Antibody mutants against a bacterial stress-response A/B barrel domain-containing protein

The site on this bacterial stress-response A/B barrel domain-containing protein posed a mixed chemical problem. Its largely helical surface set valine, proline and leucine among acidic side chains, so a binder had to cover nonpolar groups while accommodating carboxylates that are costly to strip of water. All structures and outcomes here were computed by prediction, and none was measured in an experiment.

Target sequence: MFIHSVYFWLKPALSAQDHQTFLEGIASLTEIETVAHGYWGKPAATDRPIIEKGYSYGLVLVFKDQEAHDAYQVDPVHDLFRERCSPFWNRVTIFDTVQEA

Starting antibody Fv: VH: QVQLVQSGAEVKKPGASVKVSCKGSGYTSPNYFIHWVRQAPGQRLEWIGEIYVKYGLSKYNQKFKGRVTLTVDISASTAYMELSSLRSEDTAVYYCARGESLSKGEYGIGIWGQGTLVTVSS VL: DVVMTQSPLSLPVTPGEPASISCRSSQSLVLYGFVTRLNWYLQKPGQSPQLLIYGASNRASGVPDRFSGSGSGTDFTLKISRVEAEDVGVYYCMQNVQSPYTFGQGTKVEIK

Predicted starting complex, target first:
């Protein structure tokens, strides 16, 4: 399995409309055909010092294999998300993980 | 089986606006793009923009920014293109088209409406 | 903007003979190293554009196998192995690698 984890730090002064556009953009990514499972949300209410809580939203996408992830990356919905929503964040961090046998 | 049917020809004066409709049939899901493309007489095809139907999210050719608005009515399966501040050089056939998801991450714009002639004359 | 340049712009043909159309882009049409966003369209007289080839070399559904596409990076070719009377019209290459999507000038294919 290929696990694509993305964490967004949004700009602090987004309009309500821009924030809604971002949420719709995230939802659209989870609906791309080659995504096996998609989850997104806010940081959990945990407070151990080692926990990263500074992001606004996390997105976790599970793919069958790297070929499915590559098809997601070139999907027109993904391109639209980057075009419309990249102005809404200051920072993005990505972790790509391959499941060990 | 998927079809796009556009509204009829329009004659407009400079400075007016036009709104072209594009009704789709044969779909079961709003998870697709409608693209708008125009062709002035004797000229190449020119991409105007696209809209993702489910969320109404659009992007435009910068050449038309500020004059074009793309919208959708999901319940009517209809996309709209409105072009304002018309000039004689906007005289063209306007097409709507739907993209097709194709194998191995490929994407093509393969289903086209019949075209709508917009004539701008004084 | 990505500039798409076709040659020839006019191509008179004899039915039954092969035809070849060239398209060159001002920058690579390869997206993320593994897909090529080059398409070919035919616009028959009085009709809407019809997708022939996507991904540089893949025939769209229902397109006869006498049409083939090839090329990579910035240089692309559409071939018709045996031209038929129904193949007349204007052929366009098009890129959808980046906005705005752009078309070539067109190649008018007609029976001589």
């Amino acid at each position: 399995m290929f696990i694509h984890s993305v964490y967004f730090w949004l700009k602090p002064a987004l309009s309500a409309q821009d924030h809604q556009t971002f949420l719709e953009g995230i939802a659209s990514l989870t609906e791309i055909e080659t995504v096996a499972h998609g989850y997104w949300g806010k940081p959990a209410a945990t407070d151990r010092p080692i926990i990263e809580k500074g992001y606004s939203y996390g997105l976790v996408l599970v793919f069958k294999d790297q070929e499915a992830h590559d098809a997601y990356q070139v999907d027109p919905v993904h391109d639209l998300f980057r075009e419309r929503c990249s102005p809404f964040w200051n920072r993005v961090t990505i972790f790509d993980t391959v499941q060990e046998a | 089986q998927v079809q796009l049917v556009q509204s009829g020809a329009e004659v407009k004066k400079p400075g007016a606006s036009v709104k072209v409709s594009c009704k789709g049939s044969g779909y079961t899901s709003p998870n697709y793009f409608i693209h708008w493309v125009r062709q002035a007489p004797g000229q190449r095809l020119e991409w105007i923009g696209e809209i993702y139907v489910k969320y109404g999210l659009s992007k435009y050719n910068q050449k038309f920014k500020g004059r074009v608005t793309l919208t959708v009515d999901i319940s009517a399966s209809t996309a709209y293109m409105e072009l304002s501040s018309l000039r004689s050089e906007d005289t063209a056939v306007y097409y709507c088209a739907r993209g097709e998801s194709l194998s191995k991450g490929e994407y093509g714009i393969g289903i086209w409406g019949q075209g709508t002639l917009v004539t701008v004359s004084s | 903007d990505v500039v798409m340049t076709q040659s020839p712009l006019s191509l008179p043909v004899t039915p039954g003979e092969p035809a070849s159309i060239s398209c060159r882009s001002s920058q690579s049409l390869v997206l993320y190293g593994f897909v090529t966003r080059l398409n070919w369209y035919l616009q028959k007289p009085g009709q809407s554009p019809q997708l022939l080839i996507y991904g540089a070399s893949n025939r769209a559904s229902g397109v006869p196998d006498r049409f083939s596409g090839s090329g990579s990076g910035t240089d692309f070719t559409l071939k018709i192995s045996r031209v038929e009377a129904e193949d007349v019209g204007v052929y366009y290459c098009m890129q959808n690698v980046q906005s705005p999507y752009t078309f070539g000038q067109g190649t008018k294919v007609e029976i001589k």

Numbering ran sequentially along each chain. Antibody residues are marked VH or VL, and unmarked residues belong to the target. Each mutant was compared with its parent, the best design at that point.

The binder bearing VH Y52W, VH K54F and VL Y32W was predicted to fall far short of the starting design. In the parent, VH Tyr52 lay against Val77, VH Lys54 formed a salt bridge with Glu31, and VL Tyr32 covered Gln73 and Val74 while hydrogen-bonding to Arg82. Phenylalanine could not have kept the salt bridge, but the mutant had no reliable placement and no single mutation could be blamed.

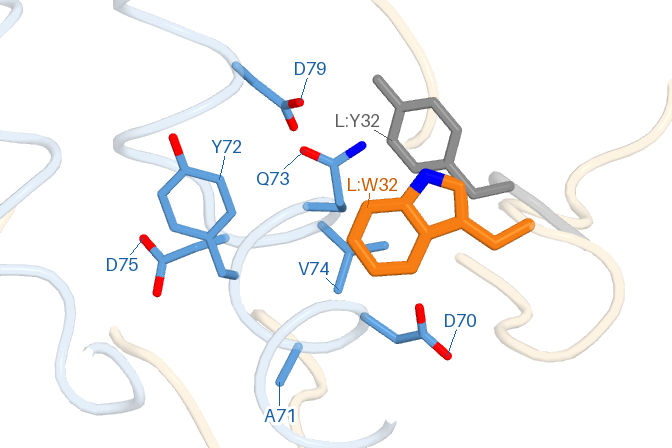
VL Y32W laid onto the parent's pose near Gln73 and Val74, with the old side chain gray, the new one orange and target residues blue. Throughout, dashed lines are the polar contacts of just the one model drawn; the description keeps to bonds found in a majority of the models.

With VL L31T in place, modelled binding was far worse. VL Leu31 had rested on Val74, and the mutant could not be positioned with confidence. A shorter, more polar threonine may have covered the valine poorly.

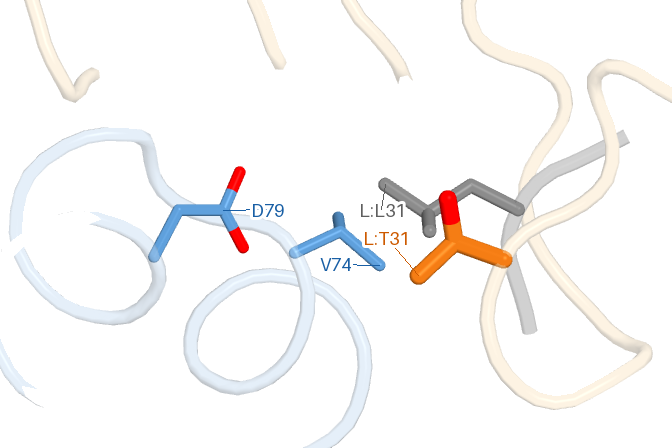
VL L31T beside target Val74 and Asp79.

Against the parent, VH Y55F lost on predicted binding. The ring stayed on Glu24 and Ser28 and also reached Ala27, but removing the hydroxyl removed the hydrogen bond to Glu31. That polar link apparently mattered more than the added packing.

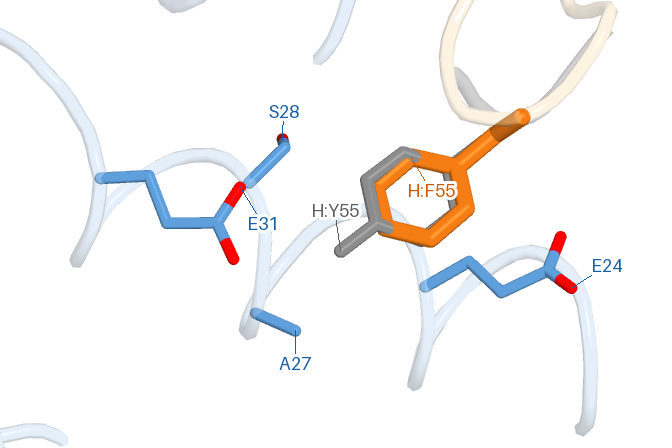
VH Y55F with target Glu24, Ala27, Ser28 and Glu31.

Predicted affinity for VH F33L was improved, and this mutant became the parent. Leucine kept the phenylalanine's contacts with Pro76 and Val77 and gave up Leu80. Elsewhere, VH Asn31 gained packing against Glu31, VH Tyr52 against Ser28 and VH Tyr55 against Ala27. The smaller side chain may have let the neighbouring loops settle closer.

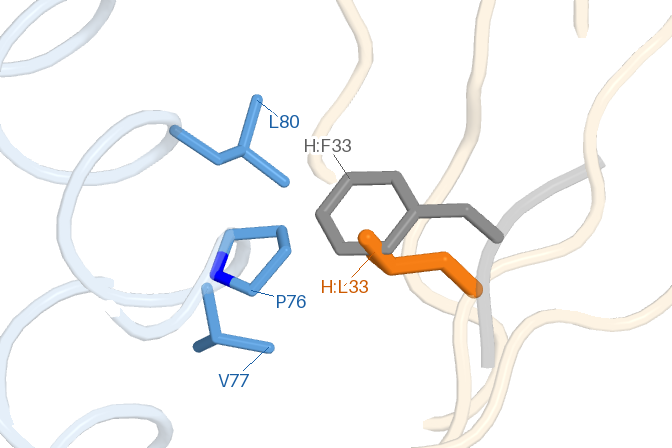
VH F33L facing target Pro76, Val77 and Leu80.

VH E50Y, VH Y55K and VL Y32H left a far weaker binder in the prediction. VH Tyr50 met Leu80 and hydrogen-bonded to Glu83, where the glutamate had only grazed the target. However, VH Lys55 held none of the tyrosine's contacts steadily, and VL His32 bonded to Gln73 but left Val74. The binder shifted, gaining some packing elsewhere while VH Asn31 lost Glu31 and VH Leu33 lost Val77.

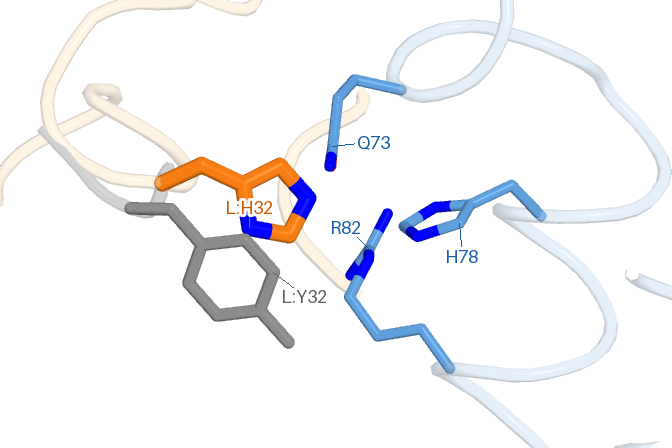
VL Y32H near target Gln73, His78 and Arg82, with the parent laid onto the mutant's pose.

The mutant carrying VH Y55L, VH L57I and VL L31M was computed to underperform the parent by a wide margin. The original residues had engaged the Glu24 to Glu31 stretch, Leu80 and Val74, respectively. Leucine could not replace the tyrosine's hydrogen bond to Glu31, though without a trustworthy structure the cause remained open.

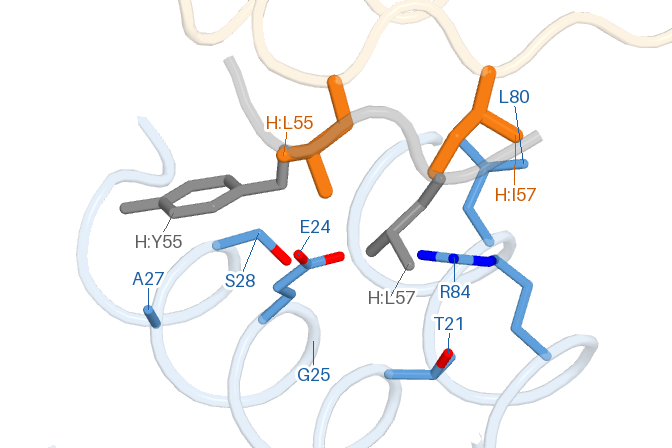
VH Y55L and VH L57I among target Glu24, Ser28, Leu80 and Arg84.

With VH L33I, VH Y55N and VL L31I in place, the antibody was expected to bind far worse. Both isoleucines kept the leucines' partners. The short VH Asn55 reached only Glu24, bonding to its backbone, and gave up Ala27, Ser28 and Glu31. Glu31 also lost its hydrogen bond from VH Asn31 but gained one from VH Tyr52. Reduced reach at VH 55 was a plausible cause, though it was not isolated.

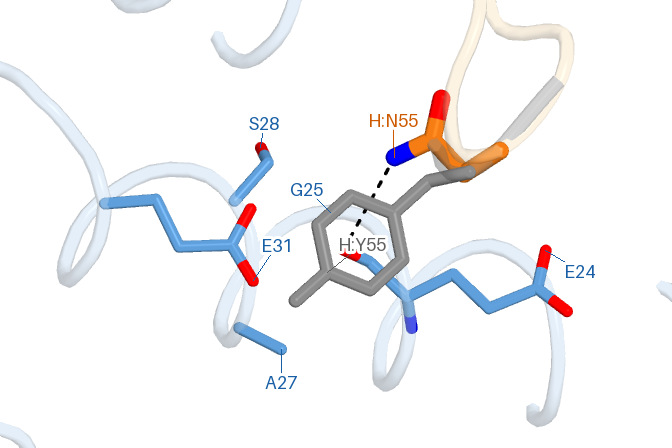
VH Y55N alongside target Glu24, Ala27, Ser28 and Glu31.

Against the parent now carrying VH F33L, VL L31T lost heavily on predicted binding. Replacing the leucine on Val74 again yielded no dependable complex, which suggested that the sensitivity held in both backgrounds.

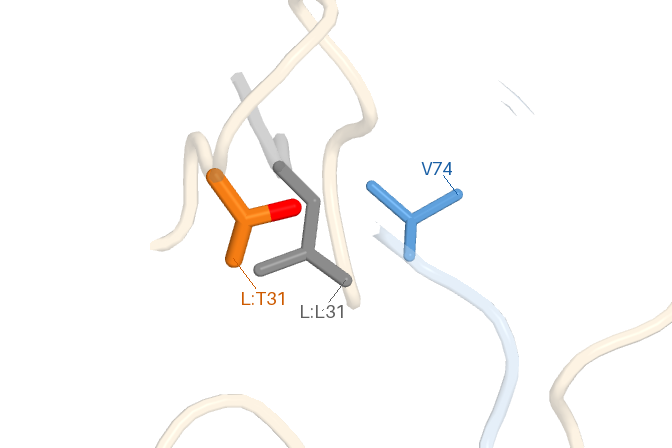
VL L31T next to target Val74.

Computed affinity for the combination of VH N31K, VH L102I and VL Y32L was improved, and all three were carried forward. VH Lys31 still lay against Glu31 without the asparagine's hydrogen bond, while VH Tyr52 gained a bond to that glutamate. VL Leu32 covered Gln73 and Val74 as tyrosine had, and VH 102 made no lasting contact before or after. Positive charge near Glu31 may have helped, but the credit could not be divided.

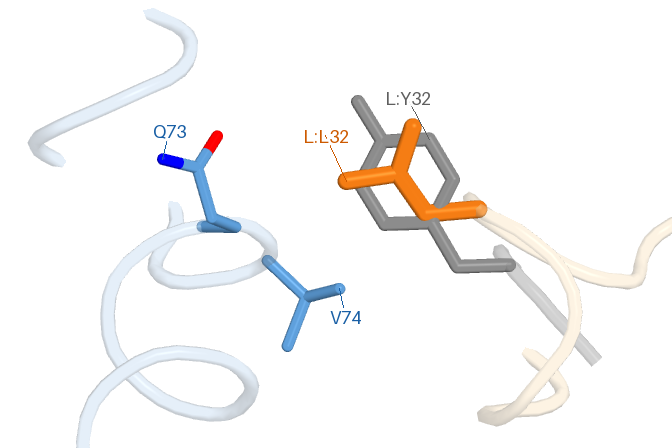
VL Y32L against target Gln73 and Val74.

VH Y107I left the antibody a weaker predicted binder. Isoleucine still touched Pro76, but VH Leu33 came away from Val77. The broad tyrosine ring may have seated the proline better and so supported the adjacent packing.

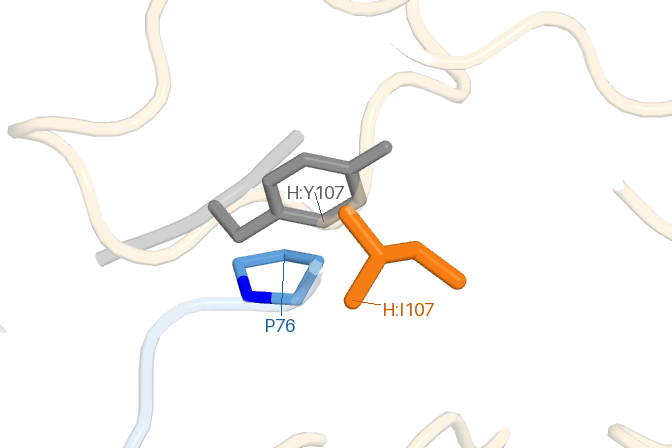
VH Y107I at target Pro76, with the parent laid onto the mutant's pose.

The binder bearing VH Y52L, VH S101R and VL L31Y underperformed the parent in the prediction. VH Arg101 turned a hydrogen bond with Asp75 into a salt bridge, and VL Tyr31 kept Val74 while adding hydrogen bonds to Asp79 and Arg82. VH Leu52 kept Val77 and reached Leu80, but lost Ser28 and the bond to Glu31. VH Lys31 also left Glu31, and VH Leu33 left Val77. These losses seemed to outweigh the new polar contacts.

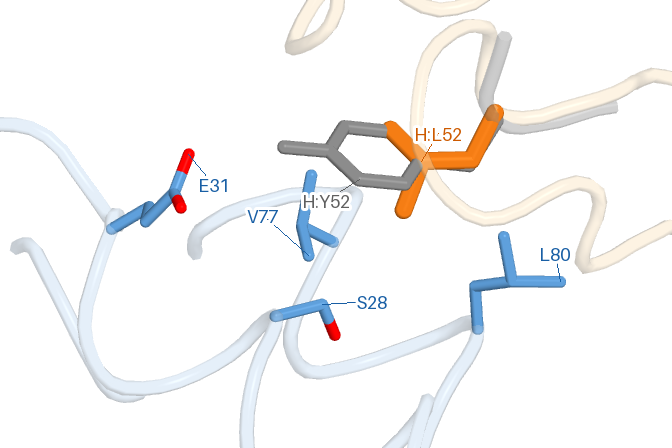
VH Y52L with target Ser28, Glu31, Val77 and Leu80.

With VH Y55R in place, modelled binding was better, and this mutant became the parent. Arginine preserved the packing along Glu24, Ala27 and Ser28, and replaced the hydrogen bond to Glu31 with salt bridges to both Glu24 and Glu31. Its long chain and broad, charged guanidinium group appeared well suited to spanning glutamates two helical turns apart.

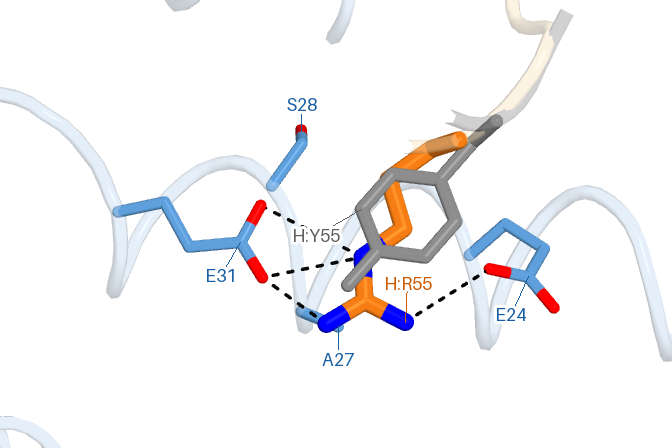
VH Y55R beside target Glu24, Ala27, Ser28 and Glu31.

Against the parent, VL L32M roughly tied on predicted binding and was not kept. Methionine covered Gln73 and Val74 just as leucine had, suggesting some latitude in nonpolar shape here.

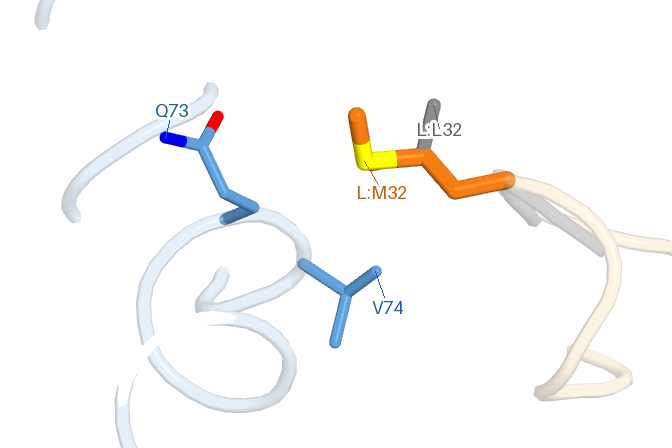
VL L32M next to target Gln73 and Val74.

Predicted affinity for VL S99H was compromised. Histidine settled against Glu83, which serine had only brushed, but VH Lys59 lost Leu80 and VH Lys104 lost Glu67. Accommodating the ring may have disturbed these existing contacts.

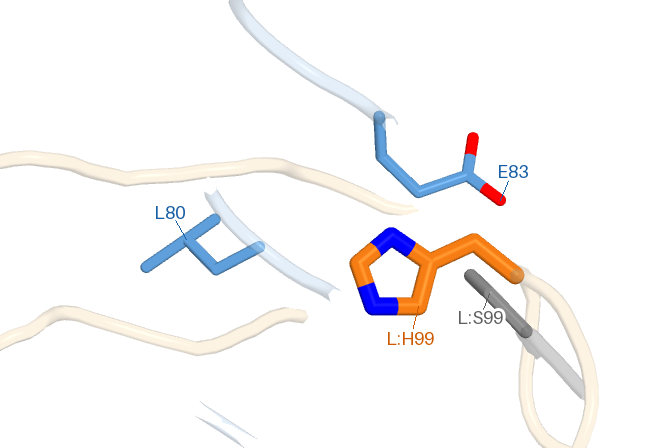
VL S99H near target Leu80 and Glu83.

VH E50M, VH L57W and VL R37I left a binder computed to be far weaker. VH Met50 made fuller contact with Pro76 and Leu80, and VH Trp57 exchanged Leu80 for Glu24, Gly25, Ser28 and Arg84. Meanwhile VH Arg55 lost its packing and salt bridge with Glu24, and VH Tyr52 lost Ser28, perhaps through crowding by the tryptophan. VL Ile37 touched Val74 but could not reproduce the arginine's hydrogen bond to its backbone.

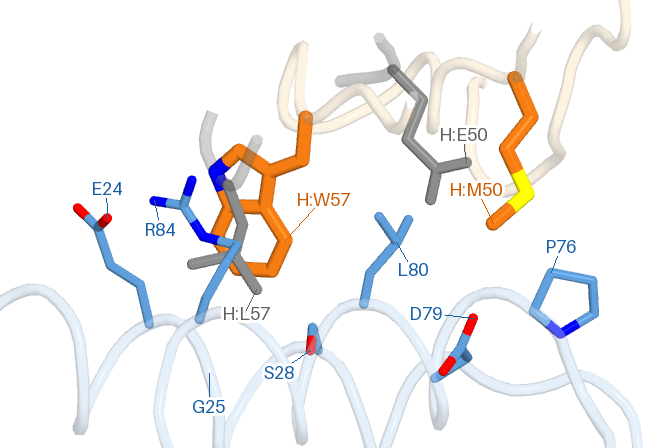
VH L57W and VH E50M among target Glu24, Ser28, Pro76, Leu80 and Arg84.

The mutant bearing VH R55Y, VH L57F and VH S58T was predicted to perform far below the parent. Restoring tyrosine traded the salt bridges for a hydrogen bond to Glu31. VH Phe57 met Glu24, Gly25 and Arg84 instead of Leu80, VH Thr58 lacked the serine's backbone hydrogen bond to Arg84, and VH Leu33 slipped off Val77. The reversion probably contributed, given the earlier result for VH Y55R alone.

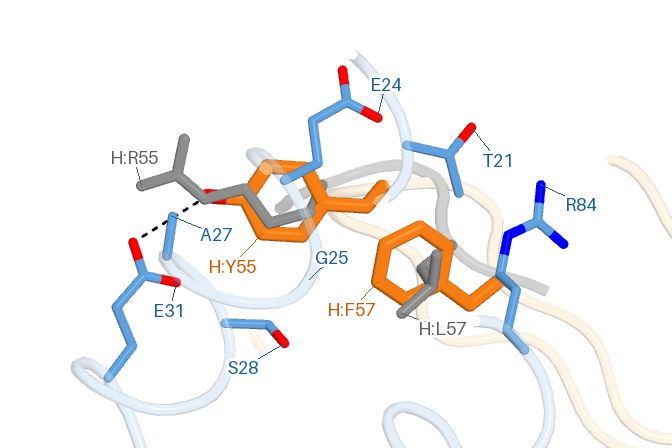
VH L57F and VH R55Y with target Glu24, Gly25, Ser28, Glu31 and Arg84.

With VH S58D, VH K104D and VL R37Y in place, expected binding was far worse. VH Asp58 formed a salt bridge to Arg84 in place of the backbone bond, and VL Tyr37 kept a hydrogen bond to the Val74 backbone. However, where VH Lys104 had rested on Glu67, aspartate brought a negative charge close to Glu33. The binder shifted, parting VH Leu33 from Val77 and VH Tyr107 from Pro76, possibly in part through that repulsion.

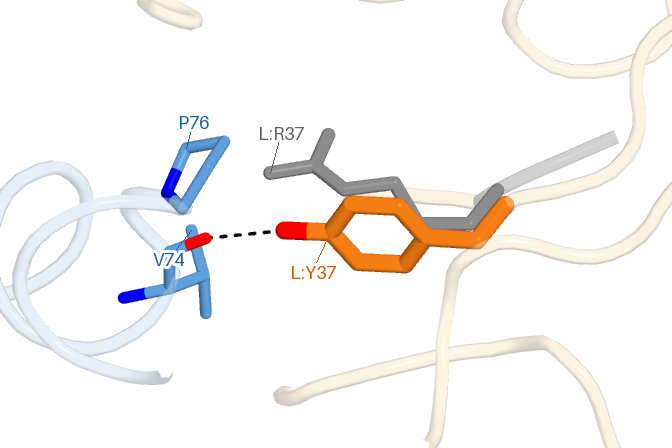
VL R37Y beside target Val74 and Pro76.

The best design overall carried VH N31K, F33L, Y55R and L102I together with VL Y32L. It was predicted to bind far better than the start, and its interface was modelled with confidence.

Final sequence: VH: QVQLVQSGAEVKKPGASVKVSCKGSGYTSPKYLIHWVRQAPGQRLEWIGEIYVKRGLSKYNQKFKGRVTLTVDISASTAYMELSSLRSEDTAVYYCARGESISKGEYGIGIWGQGTLVTVSS VL: DVVMTQSPLSLPVTPGEPASISCRSSQSLVLLGFVTRLNWYLQKPGQSPQLLIYGASNRASGVPDRFSGSGSGTDFTLKISRVEAEDVGVYYCMQNVQSPYTFGQGTKVEIK

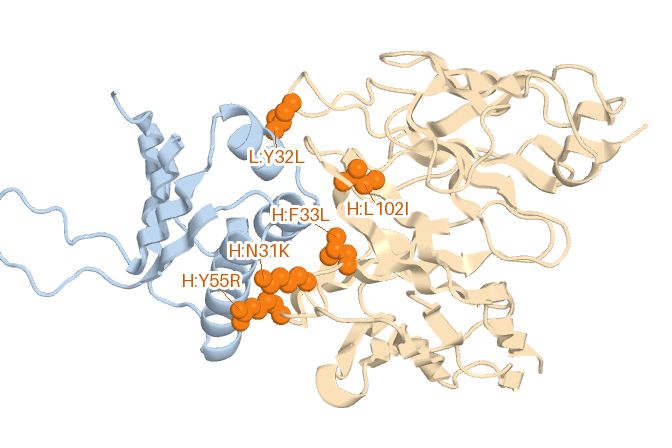
The whole final complex, with the target pale blue, the binder pale orange and side chains that differ from the start as orange spheres.

The predictions favored positive charges and hydrogen-bond donors facing the target's acids. The clearest case was arginine at VH 55, reaching both Glu24 and Glu31. Charge alone might not have sufficed, since lysine there, tried alongside other mutations, found no steady partner. VH Lys31, VH Tyr52 and VH Lys54 also gathered around Glu31, while VH Lys59 paired with Glu83, VH Ser101 bonded to Asp75 and VH Lys104 lay against Glu67.

Over the nonpolar patch, they favored leucine at VH 33 on Pro76 and Val77, tyrosine at VH 107 on Pro76, and leucine at VL 31 on Val74, with either leucine or methionine at VL 32. The best design also retained VL Phe34 and VL Val35 on Val74, the VL Arg37 bond to that valine's backbone, and VH Leu57 on Leu80. Single mutants argued against threonine at VL 31, phenylalanine at VH 55, isoleucine at VH 107 and histidine at VL 99. Combined mutants argued, less certainly, against aromatics at VH 57 and an acid at VH 104. New contacts were generally disfavored when they came at the expense of the hold on Glu24, Glu31 or Val77.